A minibinder for an Xcc1710-like domain

A binder at this site had to cover a nonpolar patch, pair with the exposed backbone of a strand, and accommodate charges of both signs around the rim. The target was an Xcc1710-like domain-containing protein from Pseudomonadota, and its partner was a 67-residue minibinder.

Target sequence: MKFSQDLNQATYKITAQEDQRIRVNNQWQTQSFIITPNALVEHWSVPHIQSLQANDCTTLLAHQPEVVILGTGQRQHFPEPVILKQFIQQNIGVEIMNTAAACRTFNILVGEGRHVVAGIILD

Starting binder sequence: MSLEELEELARRAGPPFEKLAAQAIAAFLRENGEDSSEVIRAYGVDIDSDVSAEEKAEFLRRALGLD

A model of the two together, with the target as the first chain:
Amino acid sequence: MKFSQDLNQATYKITAQEDQRIRVNNQWQTQSFIITPNALVEHWSVPHIQSLQANDCTTLLAHQPEVVILGTGQRQHFPEPVILKQFIQQNIGVEIMNTAAACRTFNILVGEGRHVVAGIILD
Amino acid sequence: MSLEELEELARRAGPPFEKLAAQAIAAFLRENGEDSSEVIRAYGVDIDSDVSAEEKAEFLRRALGLD
């Protein structure tokens, strides 16, 4: 038996993107946020990739991800690898991409029924 | 850096960095005037960034060296 309804039970999806704001369901986000299939944290205190610290990654892990997406802003940027140590140690996939690509990937993975946790930076 | 070195790095990266490794390979191929379209399609990656293959590879090396 297929569980296609379980794949469609996600509460949150990204419905539009503009340069300085991203629409989640019916609400525009103008600051960095965390999004999962079932949670939205509207004020993620990471205004740009250079601000990312280990405790911000602990916050993402608290949502118990199968995979983490990091949308790094207008362009792909890499944090210092030590910041990502917890993901590596727990063998949790971390995909690093610009924010536009991250939003598209989030919607795809949610549609596949994956428990994706995305940290989306708006810089 | 050679393609052989980058492919070895990609094999070692494993699930945490699989798509980033694919991005690095695709970027390397494009930078050397070779066809990257198969890698792009296979992994669904976006390589239209200013970040070079060597920069991606260096991040992977540093990430894999964490103990």

The structures were computed rather than measured, so every effect on binding should be read as a prediction. At the start, binder F17, L20 and F59 lay across a patch formed by target F78, P81, L84, I88, V94 and I96. Binder D46, D50 and R62 formed salt bridges with target R104, R75 and E80, respectively. A script chose the mutations, applying each set to the running best binder.

In the variant A63V, valine replaced a helix 4 alanine that only grazed target P81 and I88. The mutation merited a look because it left predicted binding about where it was. Valine settled against target P81, while binder P16 lost contact with target N91. The starting design was retained.

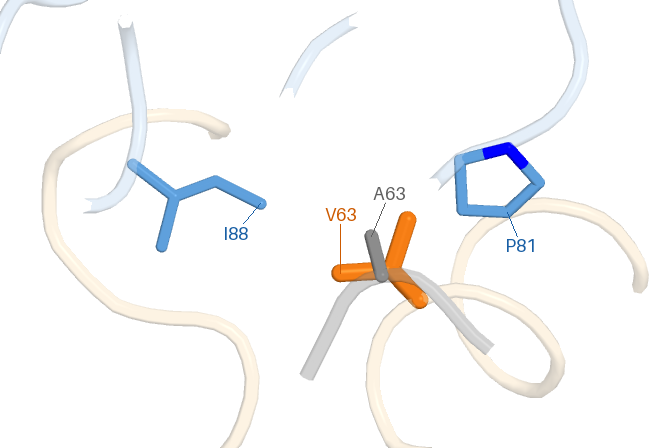
A63V beside target P81 and I88, with the old side chain gray, the new one orange and target residues blue. These views use one predicted model apiece and draw its polar contacts as dashes; the description keeps to bonds found in a majority of the models.

D46L/D67K changed the aspartate paired with target R104 and a terminal residue with no lasting contact. The prediction classed it as affinity-reducing, and it was dropped. No reliable bound arrangement emerged. Loss of the salt bridge was a plausible cause, though the mutations were not separated.

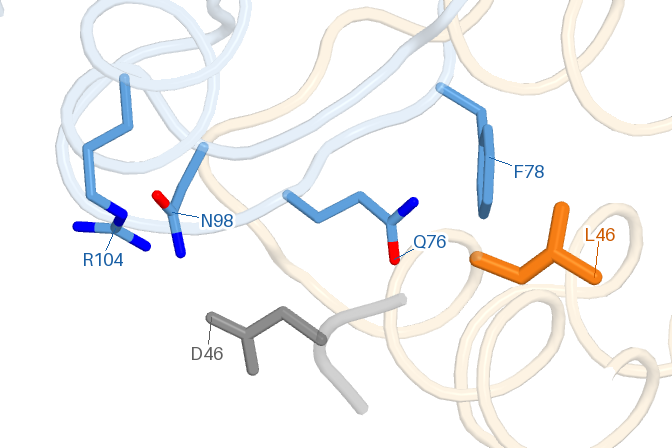
D46L, overlaid on the earlier pose, with target Q76, F78, N98 and R104.

D46W/R62I replaced the same aspartate together with binder R62, which paired with target E80 and rested on P81. Against the running best, this variant lost on predicted affinity. Its placement was uncertain, but neither nonpolar replacement could have supplied the charge that the original offered the rim.

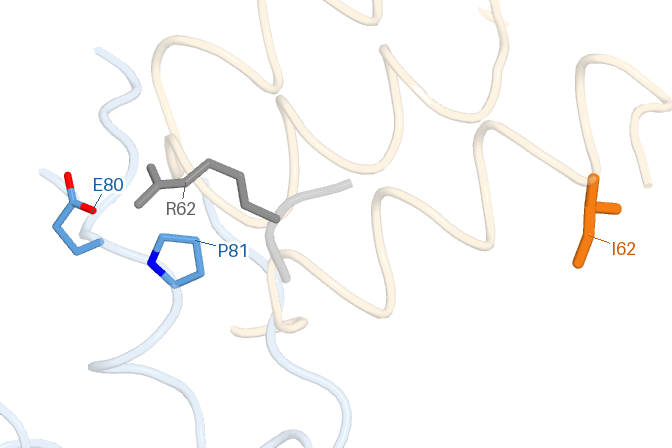
R62I, overlaid on the earlier pose, with target E80 and P81.

P16Y altered a loop proline that touched target N91 and shared a backbone hydrogen bond with target V94. It deserved attention because it greatly improved predicted binding, and it became the running best. Tyrosine kept the backbone bond and reached target I88. The backbones of binder E18 and K19 now bonded to target E95, while K19 lost its salt bridge to that residue and met target T105. Wider nonpolar coverage and a better fit along the strand probably both contributed.

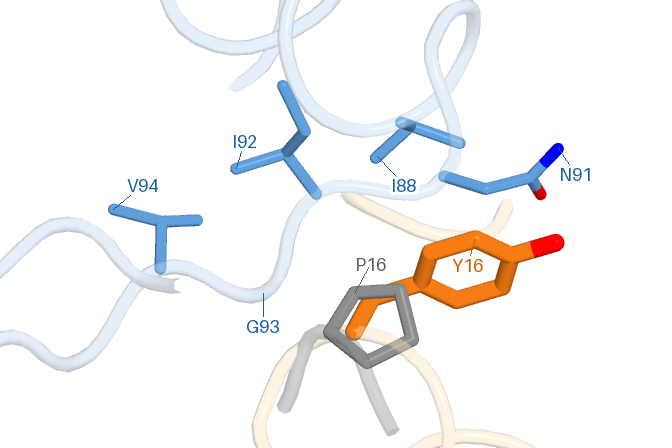
P16Y with target I88, N91 and V94.

L20A/R62K shortened the leucine that lay on target F78 and bonded through its backbone to E95, and replaced the arginine facing target E80 and P81. It was computed to be strongly affinity-reducing and was discarded. No dependable pose was found. Alanine may have left a gap, and lysine may have been a poor substitute despite its charge.

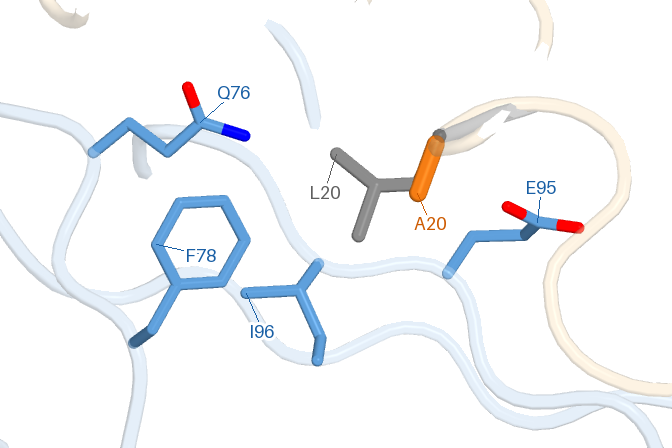
L20A with target Q76, F78, E95 and I96.

Y16R exchanged the tyrosine that contacted target I88 and the V94 backbone. Against the running best, it roughly tied on predicted affinity, so tyrosine stayed. Arginine preserved both interactions and touched target N91. Binder L66 gained target P81, while binder F17 lost target L84. A side chain long enough to reach I88 seemed sufficient, with or without a ring.

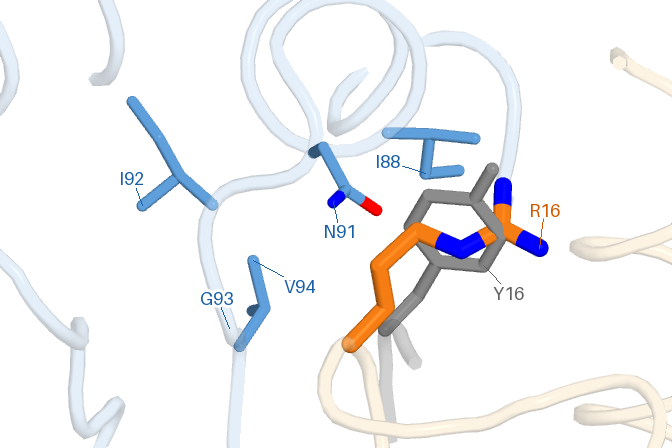
Y16R with target I88, N91 and V94.

L20V/A63M changed the leucine at target F78 and E95 and the alanine that brushed target P81 and I88. The pair was instructive because it impaired predicted binding, and it was not kept. Valine retained the leucine's partners and added target I96, while methionine met target P81 and L84. However, binder F17, V51 and F59 lost their respective contacts with target L84, F78 and P81, suggesting that new packing had displaced old.

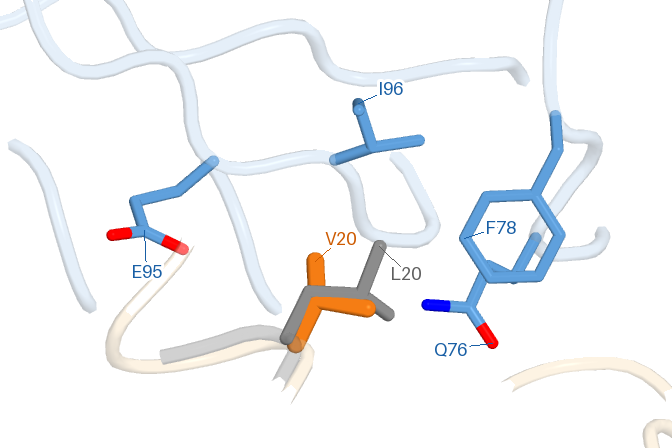
L20V with target Q76, F78, E95 and I96.

E18R/K19L replaced helix 2 neighbors whose backbones bonded to target E95; the lysine also leaned on target E95 and T105. The prediction marked it as affinity-enhancing, and both mutations were carried forward. The backbone bonds survived, and leucine lay against E95 without reaching T105. Removing a negative charge near the target glutamate may have helped, as might leucine's packing, but neither mutation could be credited alone.

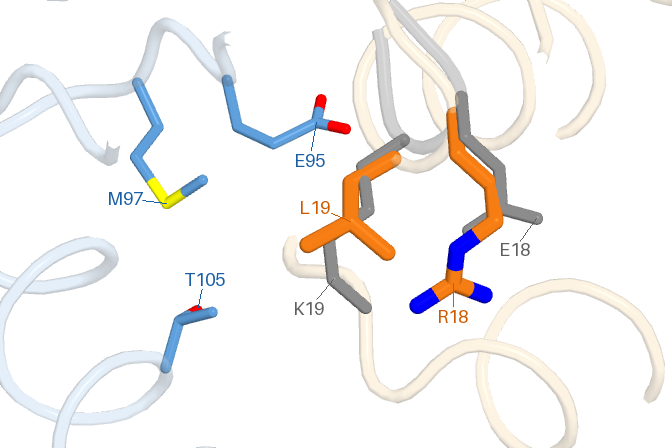
E18R/K19L with target E95, M97 and T105.

F17D put aspartate in place of the ring that covered target L84, I88 and V94. Against the running best, the variant lost heavily on predicted affinity. It could not be placed with confidence. The likely reason was that a short carboxylate, costly to strip of water, could not replace a large hydrophobic group on this patch.

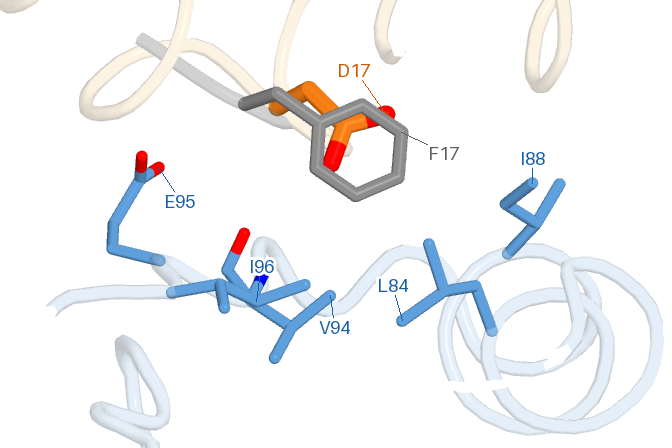
F17D with target L84, I88, V94 and I96.

K56E reversed the charge of a helix 4 lysine that hydrogen-bonded to target Q76 and rested on F78. It was worth noting because modelled binding hardly moved, and lysine stayed. Glutamate kept the F78 contact without the hydrogen bond. Binder D50 engaged target Q76 and binder V45 reached target I108, perhaps in compensation.

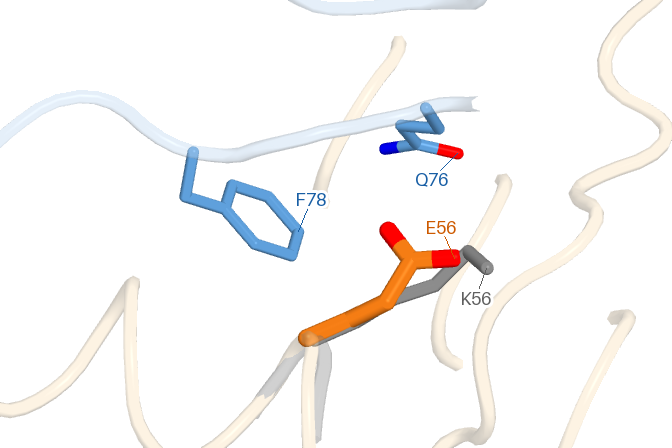
K56E with target Q76 and F78.

F17V/R62K changed the ring on target L84, I88 and V94 and the arginine at target E80 and P81. Its predicted effect was sharply affinity-reducing, and it was rejected. Valine reached only V94, and lysine touched P81 without forming the salt bridge. New contacts elsewhere, including binder A63 with target L84, apparently could not offset these losses.

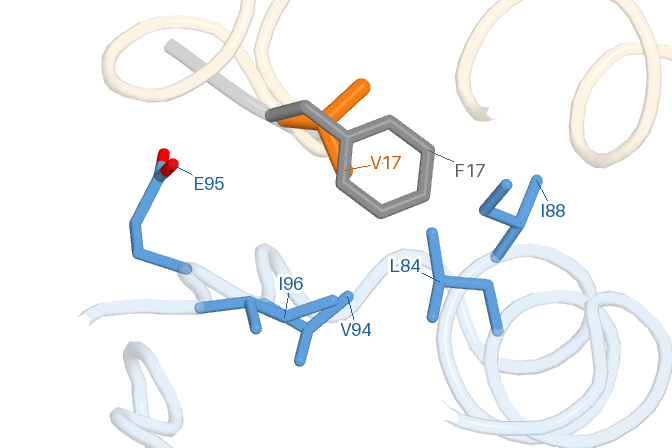
F17V with target L84, I88, V94 and I96.

F17N/D48T replaced the same ring and a loop aspartate that lay against target Q76 and bonded to its backbone. Against the running best, it fell far behind on computed affinity. Asparagine hydrogen-bonded to the target V94 backbone, and threonine to target R104. These bonds were probably poor compensation for the lost packing, although each mutation's share was unknown.

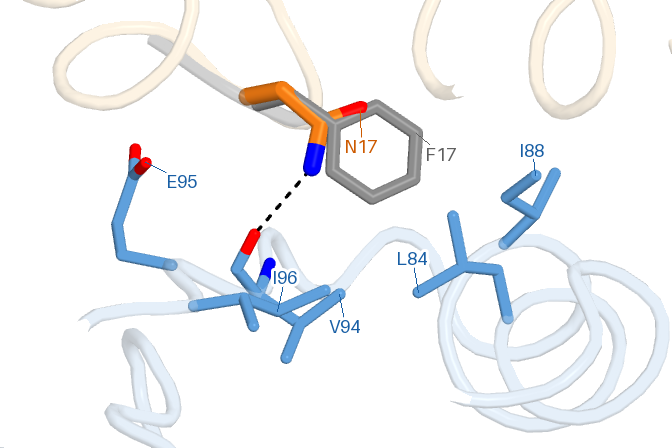
F17N with target L84, I88, V94 and I96.

L19F/Q23R altered the leucine on target E95 and the glutamine hydrogen-bonded to target Q76. It repaid study because it severely impaired predicted binding, and it was set aside. Phenylalanine kept E95 and added target M97, T105 and L109, while arginine also met M97. The hydrogen bonds from binder positions 23 and 56 to Q76 disappeared. The bulkier pair may have shifted the fit unfavorably despite touching more surface.

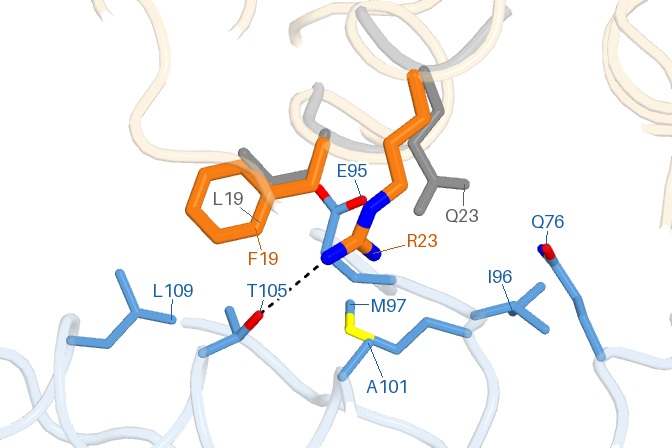
L19F/Q23R with target Q76, E95, M97, T105 and L109.

L20R introduced arginine where leucine lay on target F78 and made a backbone bond to E95. It was predicted to be strongly affinity-reducing, so leucine remained. The model gave no trustworthy arrangement. A long, charged side chain presumably suited this nonpolar position poorly.

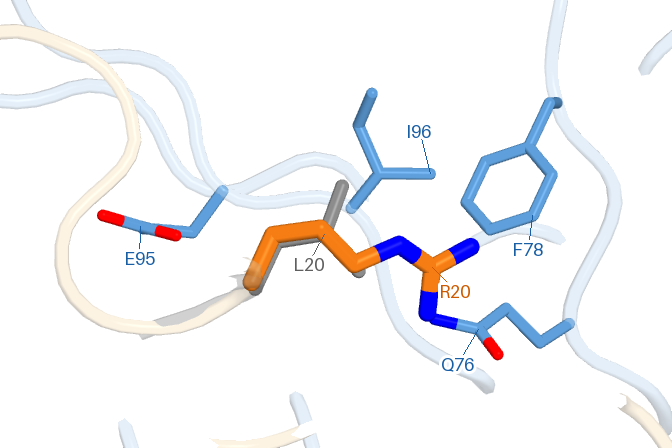
L20R, overlaid on the earlier pose, with target Q76, F78, E95 and I96.

L19A trimmed the leucine that met target E95 through both packing and a backbone bond. Against the running best, it lost on predicted affinity. Alanine retained both interactions, so the local contacts did not explain the result. Farther away, binder K56 lost its bond to target Q76, while binder I47 and S49 met target A101 and Q76, respectively.

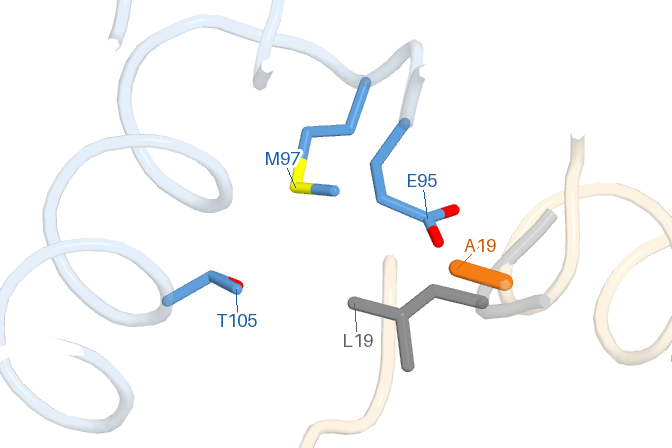
L19A with target E95, M97 and T105.

F17R/D46Y replaced the ring on target L84, I88 and V94 and the aspartate that touched target A101 and paired with R104. It was notable for greatly weakening predicted binding, and it was dropped. No convincing pose emerged. The variant probably mismatched both regions, offering charge to the nonpolar patch and withdrawing it from the rim.

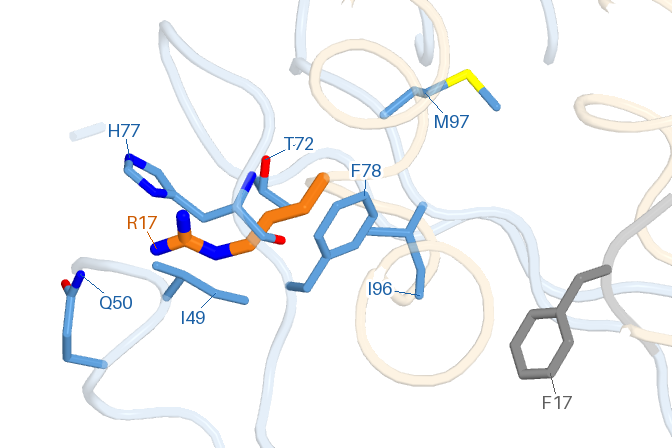
F17R, overlaid on the earlier pose, with target residues including F78, I96 and M97.

G14A/G44N replaced glycines in helix 1 and a loop, neither in steady contact with the target. The computed verdict was affinity-enhancing, and the variant became the running best. Asparagine rested on target I108, while alanine made no lasting contact. Binder F17 gained target I96, and binder D48 hydrogen-bonded to target N98 and paired with R104. Binder K56 and F59 lost target Q76 and P81, respectively. The new contacts or a less flexible backbone could have explained the gain.

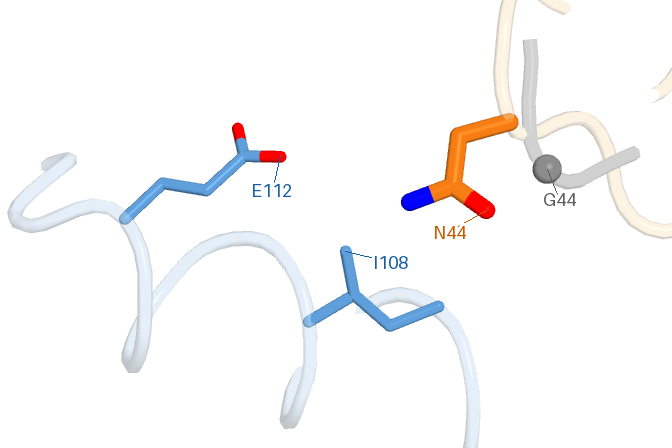
G44N with target I108 and E112.

D46Y/R62Y put tyrosines in place of the aspartate at target A101 and R104 and the arginine at target E80 and P81. Against the running best, it lost by a wide margin on predicted affinity. Its bound position was unresolved. As with D46W/R62I, removing the charged partners of the rim was the likely cause.

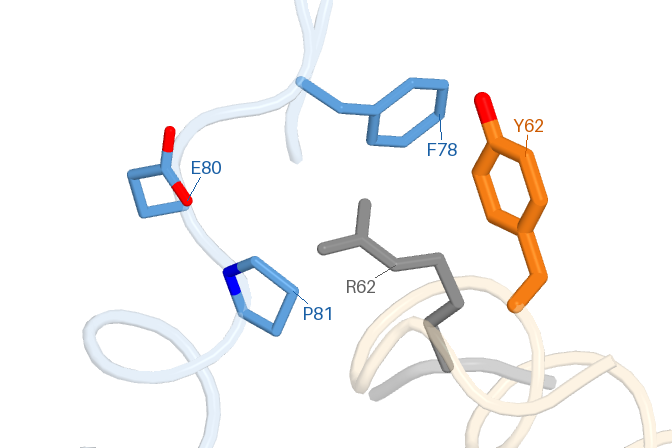
R62Y, overlaid on the earlier pose, with target F78, E80 and P81.

The best design overall carried G14A/P16Y/E18R/K19L/G44N. It was predicted to bind far better than the start, and its interface was modelled with confidence.

Final binder sequence: MSLEELEELARRAAPYFRLLAAQAIAAFLRENGEDSSEVIRAYNVDIDSDVSAEEKAEFLRRALGLD

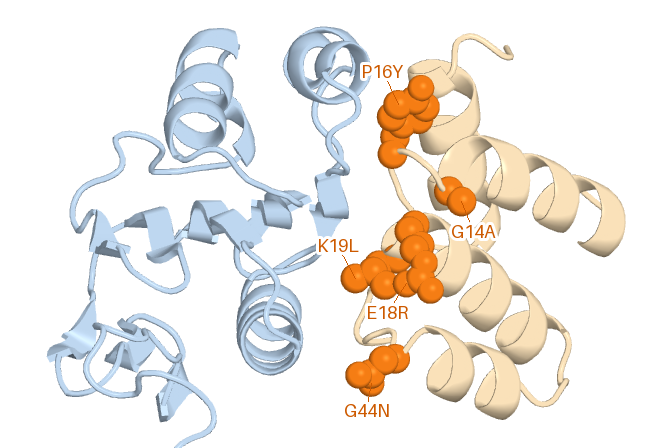
The final complex, with the target pale blue, the binder pale orange and side chains that differ from the start as orange spheres.

For this target, the predictions favored a hydrophobic center: binder F17 on target L84, I88, V94 and I96, with binder L20, V51 and F59 around target F78. Introducing a charge at binder position 17 or 20 was by itself very costly, and every variant with a smaller residue at either position also fell behind. Binder position 16 favored a side chain able to reach target I88, either tyrosine or arginine. The adjoining backbone bonded to target V94 and E95, and leucine served better than alanine at binder position 19.

Around that center, the predictions favored complementary polar groups: binder D46 and D48 at target R104, binder R62 at target E80, binder D50 at target R75, and binder Q23 at target Q76. Every variant that replaced D46, D48, R62 or Q23 fared worse, although none isolated those positions and D50 was never varied. Binder A14 and N44 helped as a pair, while K56E and A63V were tolerated. The changes to avoid were those that charged or shrank the hydrophobic center or traded the rim's salt bridges for bulk.